# Designing a minibinder against a winged helix-turn-helix regulator

The target was a winged helix-turn-helix transcriptional regulator from a Chloroflexota bacterium, possibly one domain of it.

Target sequence: MDEVVRAGDLEIDLGRRLVRRRGEVIPLSRTEWLLLQYLAANAGKVMGTAEVLRAVWGPEYEDDIQHLRVWISRLRRKLAAGQGESPGVIKTMQGVGYMLDAEAPAGDR

Starting binder sequence: SSEDRQIEEILDDLMAEATLFFEDNPGATPEDLYDVFERSWKNLIFKGDEEAVRRLYEKARAAFRKRINLFLRLQ

Folding the sequences together gives this model.
Amino acid sequence: MDEVVRAGDLEIDLGRRLVRRRGEVIPLSRTEWLLLQYLAANAGKVMGTAEVLRAVWGPEYEDDIQHLRVWISRLRRKLAAGQGESPGVIKTMQGVGYMLDAEAPAGDR
Amino acid sequence: SSEDRQIEEILDDLMAEATLFFEDNPGATPEDLYDVFERSWKNLIFKGDEEAVRRLYEKARAAFRKRINLFLRLQ
């Protein structure tokens, strides 16, 4: 099943494991992709810090809040390139976690 | 206090972002690093009391700038 999540001017293709802006692939590292994919699969829901850490890096990382912050910051920088002053698509709920601010996945209208 | 703990969490968040920015941009000015505060606003969402969170961030502003100045002095 091919699924595309849309956030801002981004198209996140979960089936092909790519993210595009206006048709152009944004190159991500493997870890950046896994992080984006996890947030995109849960678009619109705030994912708790420990939950994200466990999902992307495993349970030994679940308390390493700074680790996640670094990778979120790196991912934000790559996704924001060319967007100017527009708000980013990855949101922070302070003290709780992160959310991809996107349309819900297609398939339920 | 609970408020002091929340402000410290905010400061930790801001300093992590600023030090990462500096790693990628070693020629960054103090003003470039202070602007991390402003970028953090753009990425916030709020669970309910937006004004309370914004007040905590504003209370952290001066302390953040002091931490940036110390960080740069130690480089």
């Amino acid at each position: 099943m091919d699924e595309v999540v849309r956030a801002g001017d981004l198209e996140i293709d979960l089936g092909r494991r790519l993210v595009r802006r206006r048709g152009e692939v944004i190159p991500l590292s493997r870890t950046e992709w896994l992080l984006l994919q996890y947030l995109a699969a849960n678009a619109g829901k705030v994912m708790g810090t420990a939950e994200v850490l466990r999902a992307v890096w495993g349970p030994e990382y679940e308390d390493d809040i700074q680790h996640l912050r670094v990778w979120i910051s790196r991912l934000r920088r790559k996704l924001a390139a060319g967007q100017g002053e527009s708000p980013g698509v990855i949101k922070t709920m302070q003290g709780v976690g992160y959310m991809l601010d996107a349309e819900a996945p297609a398939g339920d209208r | 206090s609970s408020e002091d703990r929340q402000i410290e969490e905010i400061l930790d968040d801001l300093m992590a972002e600023a030090t990462l920015f500096f790693e990628d941009n070693p020629g960054a000015t103090p003003e470039d690093l202070y602007d991390v505060f402003e970028r953090s606003w753009k990425n916030l969402i709020f669970k309910g009391d937006e004004e309370a969170v914004r007040r905590l961030y504003e209370k952290a502003r001066a302390a953040f700038r002091k931490r940036i100045n110390l960080f740069l002095r130690l480089q």

All structures and effects described here were predicted by computation, not measured.

## Design 1: Lys42Tyr

In the presence of Lys42Tyr, predicted binding appeared diminished. The mutation exchanged a positive charge in the binder's second helix for an aromatic ring. Neither version could be placed reliably on the target, so the comparison was uncertain and had no structural explanation. The starting sequence remained the template.

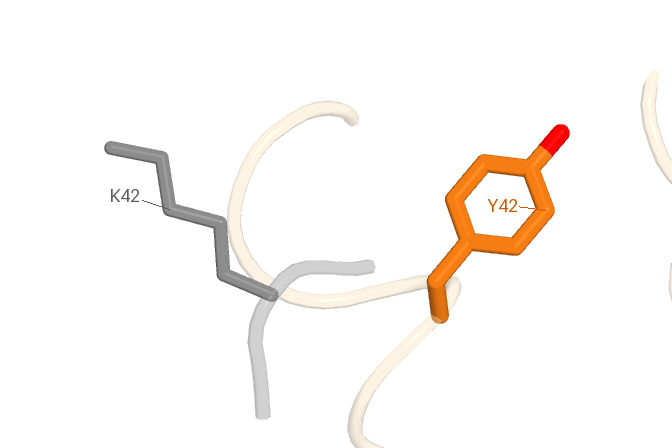
Lys42Tyr, with the old binder laid onto the new pose and no target residue near enough to draw; close-ups show old side chains in gray, new ones in orange and target residues in blue. Here and below, any dashes link polar atoms that lie close in one sampled model; the text goes by what most predictions agree on, which may be fewer bonds.

## Design 2: Arg61Lys

Relative to the template, Arg61Lys seemed to strongly favor predicted complex formation. The binder now had a credible placement, yet Lys61, in its third helix, made no consistent contact with the target. Any benefit was presumably indirect. This design became the template.

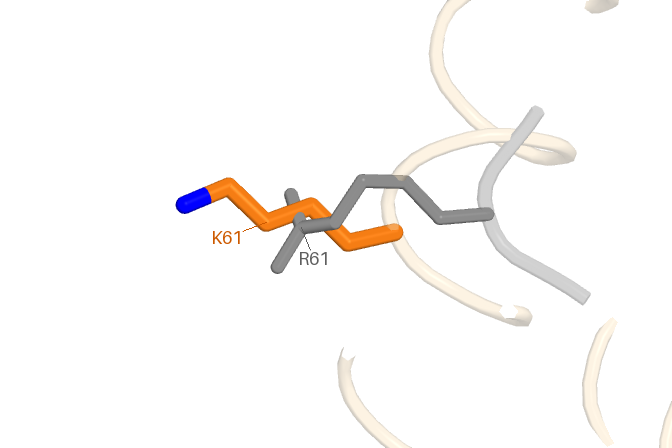
Arg61Lys, with no target residue close enough to draw.

## Design 3: Phe21Tyr and Leu44Phe

Where Phe21Tyr and Leu44Phe were made together, predicted affinity climbed. In the binder's first helix, either ring at position 21 only grazed target Arg77. In the loop after its second helix, Leu44 had rested against target Thr92, whereas the larger Phe44 also reached Gln94. Binder Asp12 gained a salt bridge to target Arg69. Neither mutation could be credited alone, and both entered the template.

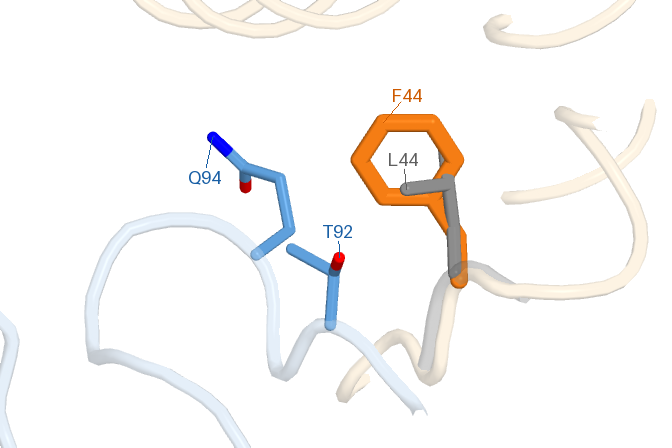
Leu44Phe with target Thr92 and Gln94.

## Design 4: Asp12His

With Asp12His present, modelled binding appeared weakened. Histidine, in the first helix, still lay against target Arg69 but lacked the negative charge for a salt bridge. That loss may have contributed, despite new packing between binder Asp24 and target Arg77. The template kept Asp12.

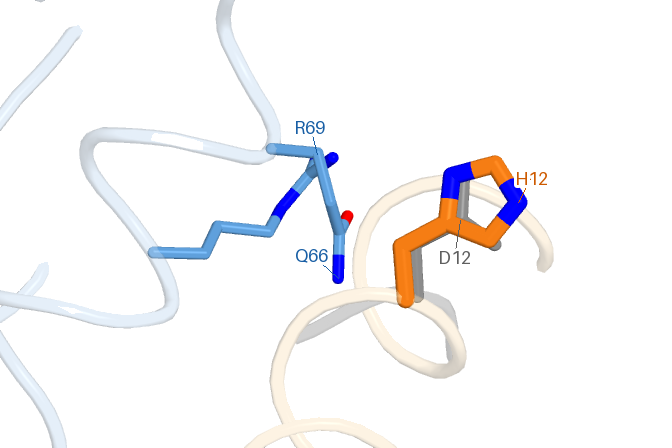
Asp12His with target Gln66 and Arg69.

## Design 5: Phe44Ser

Compared with the template, Phe44Ser seemed to strongly disfavor predicted complex formation. The small serine only brushed target Thr92 and no longer reached Gln94. Binder Gln6 and Glu9 also lost their hold on Gln94, while binder Asn43 gained a hydrogen bond to the backbone of target Gly88. The ring probably both covered target surface and steadied neighboring contacts, and it was retained.

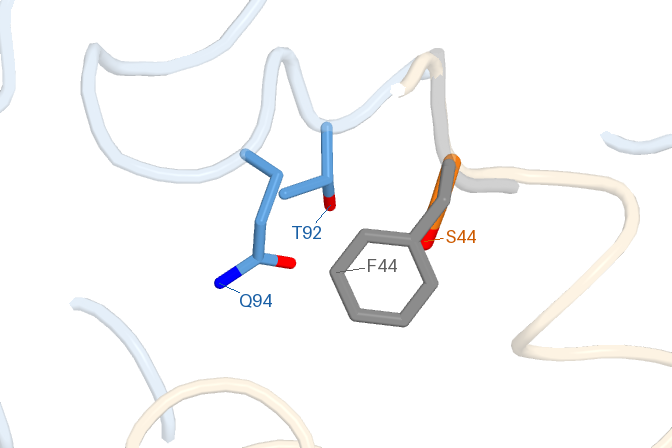
Phe44Ser with target Thr92 and Gln94.

## Design 6: Tyr21His

Where Tyr21His was made, computed affinity was essentially preserved. Histidine replaced tyrosine's glancing contact with a hydrogen bond to target Arg77. A new hydrogen bond need not bring a net gain, since its partners could otherwise bond with water. Tyr21 stayed.

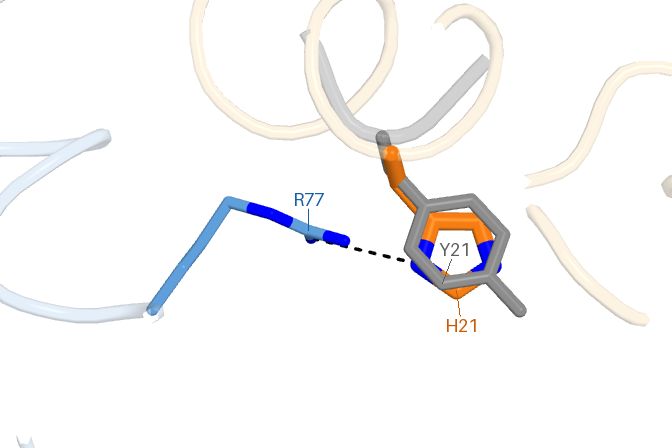
Tyr21His with target Arg77.

## Design 7: Asp24Glu

In the presence of Asp24Glu, predicted binding appeared largely unaffected. Either acid formed a salt bridge from the first helix to target Arg77, suggesting tolerance for side-chain length. The bridge between binder Asp12 and target Arg69 disappeared without evident cost, so its loss might not fully explain Design 4. The template kept Asp24.

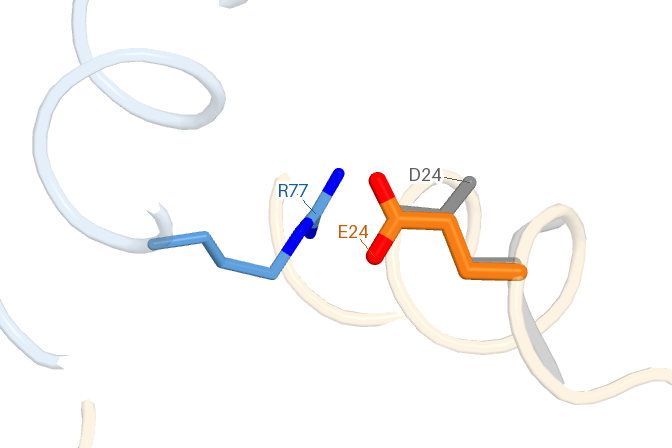
Asp24Glu with target Arg77.

## Design 8: Lys42Arg

Relative to the template, Lys42Arg seemed to leave modelled complex formation about the same. Both long, positively charged side chains made only marginal contact with target Lys91, consistent with a position at the rim of the interface. Lys42 was retained.

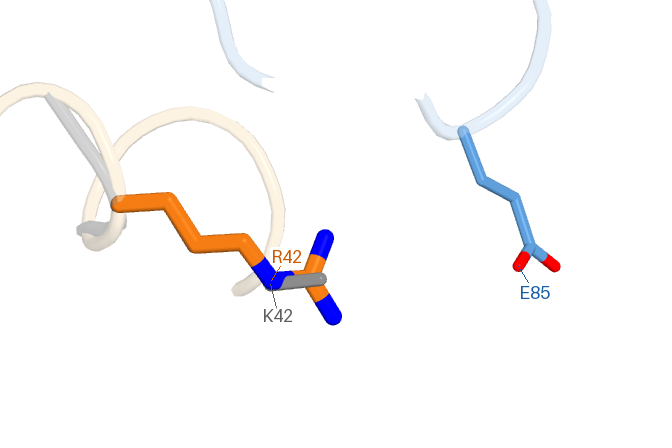
Lys42Arg with target Glu85.

## Design 9: Ile45Thr

Where Ile45Thr was made, predicted affinity slipped. Ile45, in the binder's loop, nestled against target Lys91 and Met93 while its backbone hydrogen-bonded to the backbones of target Thr92 and Gln94. Threonine preserved those bonds and the Met93 contact but lost Lys91. Being smaller and more polar, it probably covered this stretch less well. Ile45 stayed.

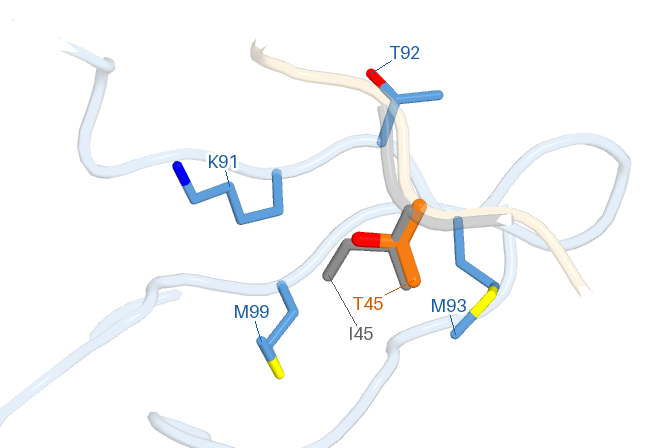
Ile45Thr with target Lys91, Thr92, Met93 and Met99.

## Design 10: Gln6Glu

With Gln6Glu present, computed binding appeared reduced. This first-helix residue remained against target Gln94 but no longer hydrogen-bonded to it. Glutamine's amide can donate a hydrogen bond and a charged glutamate cannot, which plausibly explained the difference. The template kept Gln6.

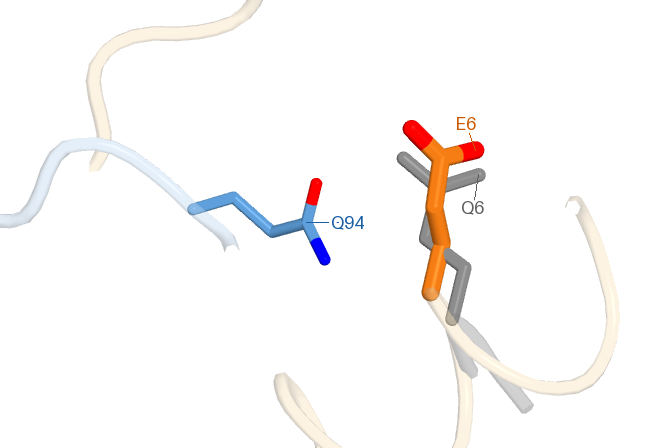
Gln6Glu with target Gln94.

## Design 11: Leu20Val

Against the template, Leu20Val seemed to greatly favor predicted complex formation. Leucine, in the first helix, had leaned on target Val70. The shorter valine instead settled against target Ser73, Arg74 and Arg77, and binder Asp24 gained packing against Arg77. A compact nonpolar group may have let the two helices fit together more snugly. This design became the template.

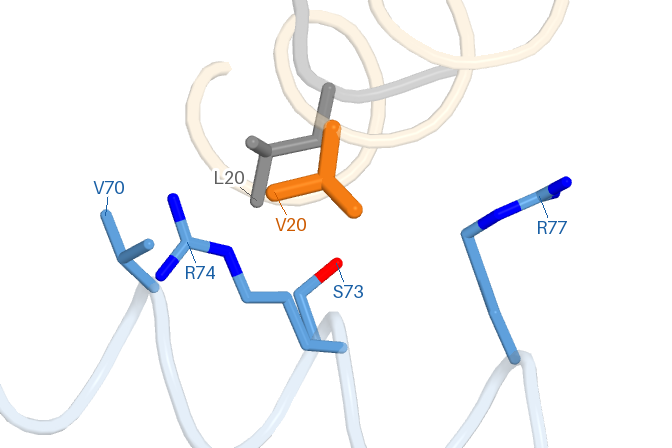
Leu20Val with target Val70, Ser73, Arg74 and Arg77.

## Design 12: Val20Ser and Phe44Tyr

Where Val20Ser and Phe44Tyr were combined, predicted affinity fell sharply. Ser20 retained contact with target Ser73 but lost Arg74 and Arg77, whereas Tyr44 met target Thr92 and Gln94 as phenylalanine had. The contacts suggested that serine was too small or polar, although a cost from tyrosine's hydroxyl could not be excluded. Neither mutation was kept.

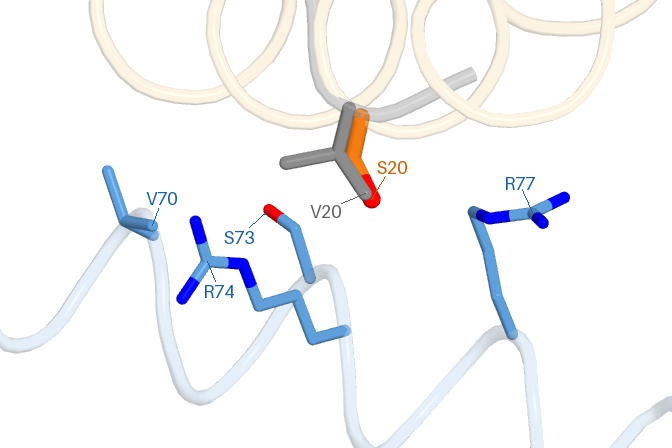
Val20Ser with target Val70, Ser73, Arg74 and Arg77.

## Design 13: Glu9Tyr and Ala16Phe

In the presence of Glu9Tyr and Ala16Phe, both in the first helix, modelled binding appeared greatly diminished. Glu9 had hydrogen-bonded to target Gln94, but tyrosine only skimmed Gln94 and Arg69. Phe16 extended alanine's contact with target Arg69 to Val70 and Ser73.

Elsewhere, binder Asp12 lost its packing and salt bridge with Arg69, and binder Gln6 lost its packing against Gln94. Binder Lys42 gained a backbone hydrogen bond to target Lys91, and binder Lys47 met target Met93. The added bulk may have shifted the helix, but neither mutation could be blamed alone. The template was unchanged.

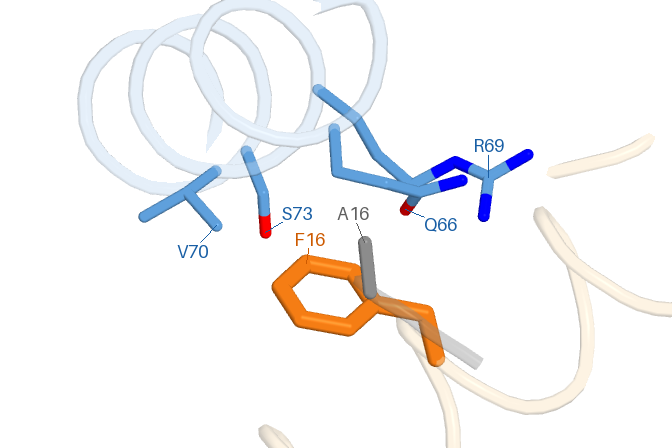
Ala16Phe with target Gln66, Arg69, Val70 and Ser73.

## Design 14: Ile45Gly

Relative to the template, Ile45Gly seemed to heavily disfavor predicted complex formation, and the binder could no longer be placed reliably. Glycine removed the side chain that had met target Lys91 and Met93, and its flexibility may have loosened the backbone pairing. Together with Design 9, this suggested a need for nonpolar bulk. Ile45 was retained.

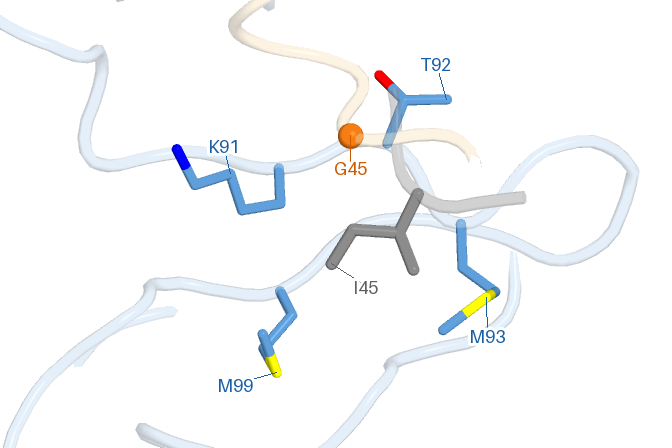
Ile45Gly, with the variant laid onto the earlier design's pose, beside target Lys91, Thr92, Met93 and Met99.

## Design 15: Lys42Ile

Where Lys42Ile was made, computed affinity declined. Isoleucine traded lysine's faint contact with target Lys91 for packing against target Pro87, while binder Asn43 lost contact with target Arg76. Since arginine was tolerated and tyrosine had fared worse, albeit uncertainly, this position may prefer a flexible, positive side chain. Lys42 stayed.

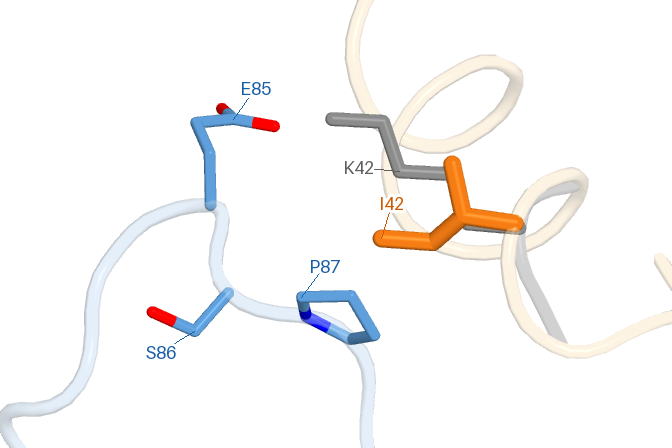
Lys42Ile with target Glu85, Ser86 and Pro87.

## Design 16: Phe46Tyr

With Phe46Tyr present, predicted binding appeared diminished. Either ring at this loop position lay against target Gln94, but with tyrosine, binder Phe44 lost its own contact with Gln94. The added hydroxyl may have disturbed the loop's arrangement. The template kept Phe46.

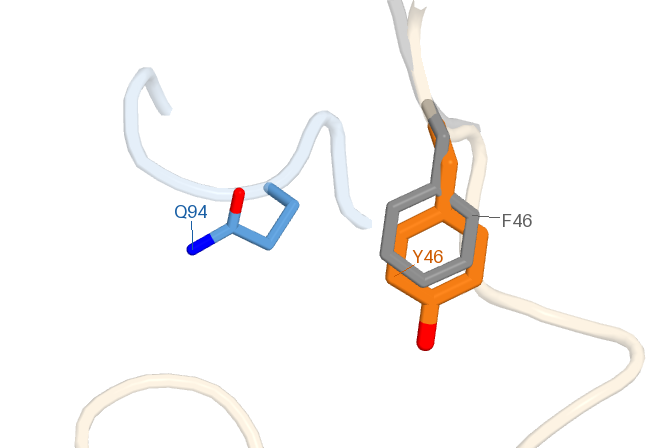
Phe46Tyr with target Gln94.

## The resulting binder

Design 11 was the best overall, carrying Leu20Val, Phe21Tyr, Leu44Phe and Arg61Lys. Its interface was modelled with confidence, and its predicted binding far exceeded that of the starting binder.

Final binder sequence: SSEDRQIEEILDDLMAEATVYFEDNPGATPEDLYDVFERSWKNFIFKGDEEAVRRLYEKAKAAFRKRINLFLRLQ

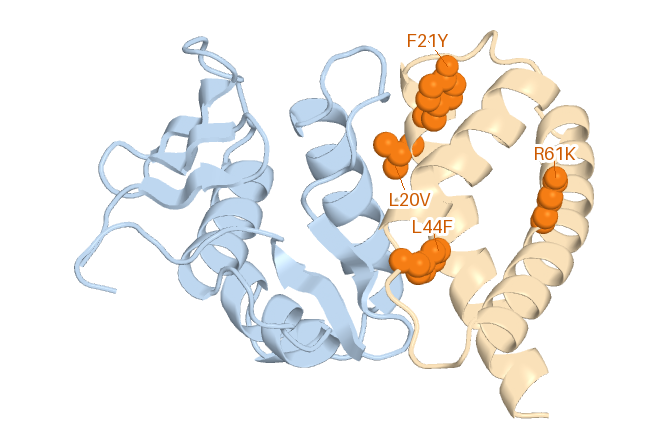
The whole final complex, with the target in pale blue, the binder in pale orange and side chains that differ from the start as orange spheres.

## What the target wanted from a binder

Along the target's arginine-rich helix, the predictions favored acidic partners around a compact nonpolar residue. Binder Asp12 and Asp13 paired with target Arg69, Glu17 with Arg76, Glu23 with Arg74, and Asp24 with Arg77, though positions 13, 17 and 23 were never varied. Among them, binder Val20 fitted against target Ser73, Arg74 and Arg77. Position 24 accepted either acid, and position 21 accepted tyrosine or histidine.

Along target residues 91 to 94, the predictions favored backbone pairing through binder Asn43 and Ile45, supported by hydrophobic side chains at Phe44, Ile45 and Phe46. Binder Gln6 and Glu9 added hydrogen bonds to target Gln94, and binder Ile10 rested against it. Lysine or arginine suited binder position 42, and Lys61 was favored for reasons the contacts did not reveal.

The predictions argued against small or polar residues at binder positions 44 and 45, tyrosine at 46, glutamate at 6, histidine at 12, isoleucine at 42 and the longer leucine at 20. Serine at 20 with tyrosine at 44, and aromatic rings at 9 and 16, were strongly disfavored as pairs, but their individual effects remained unresolved.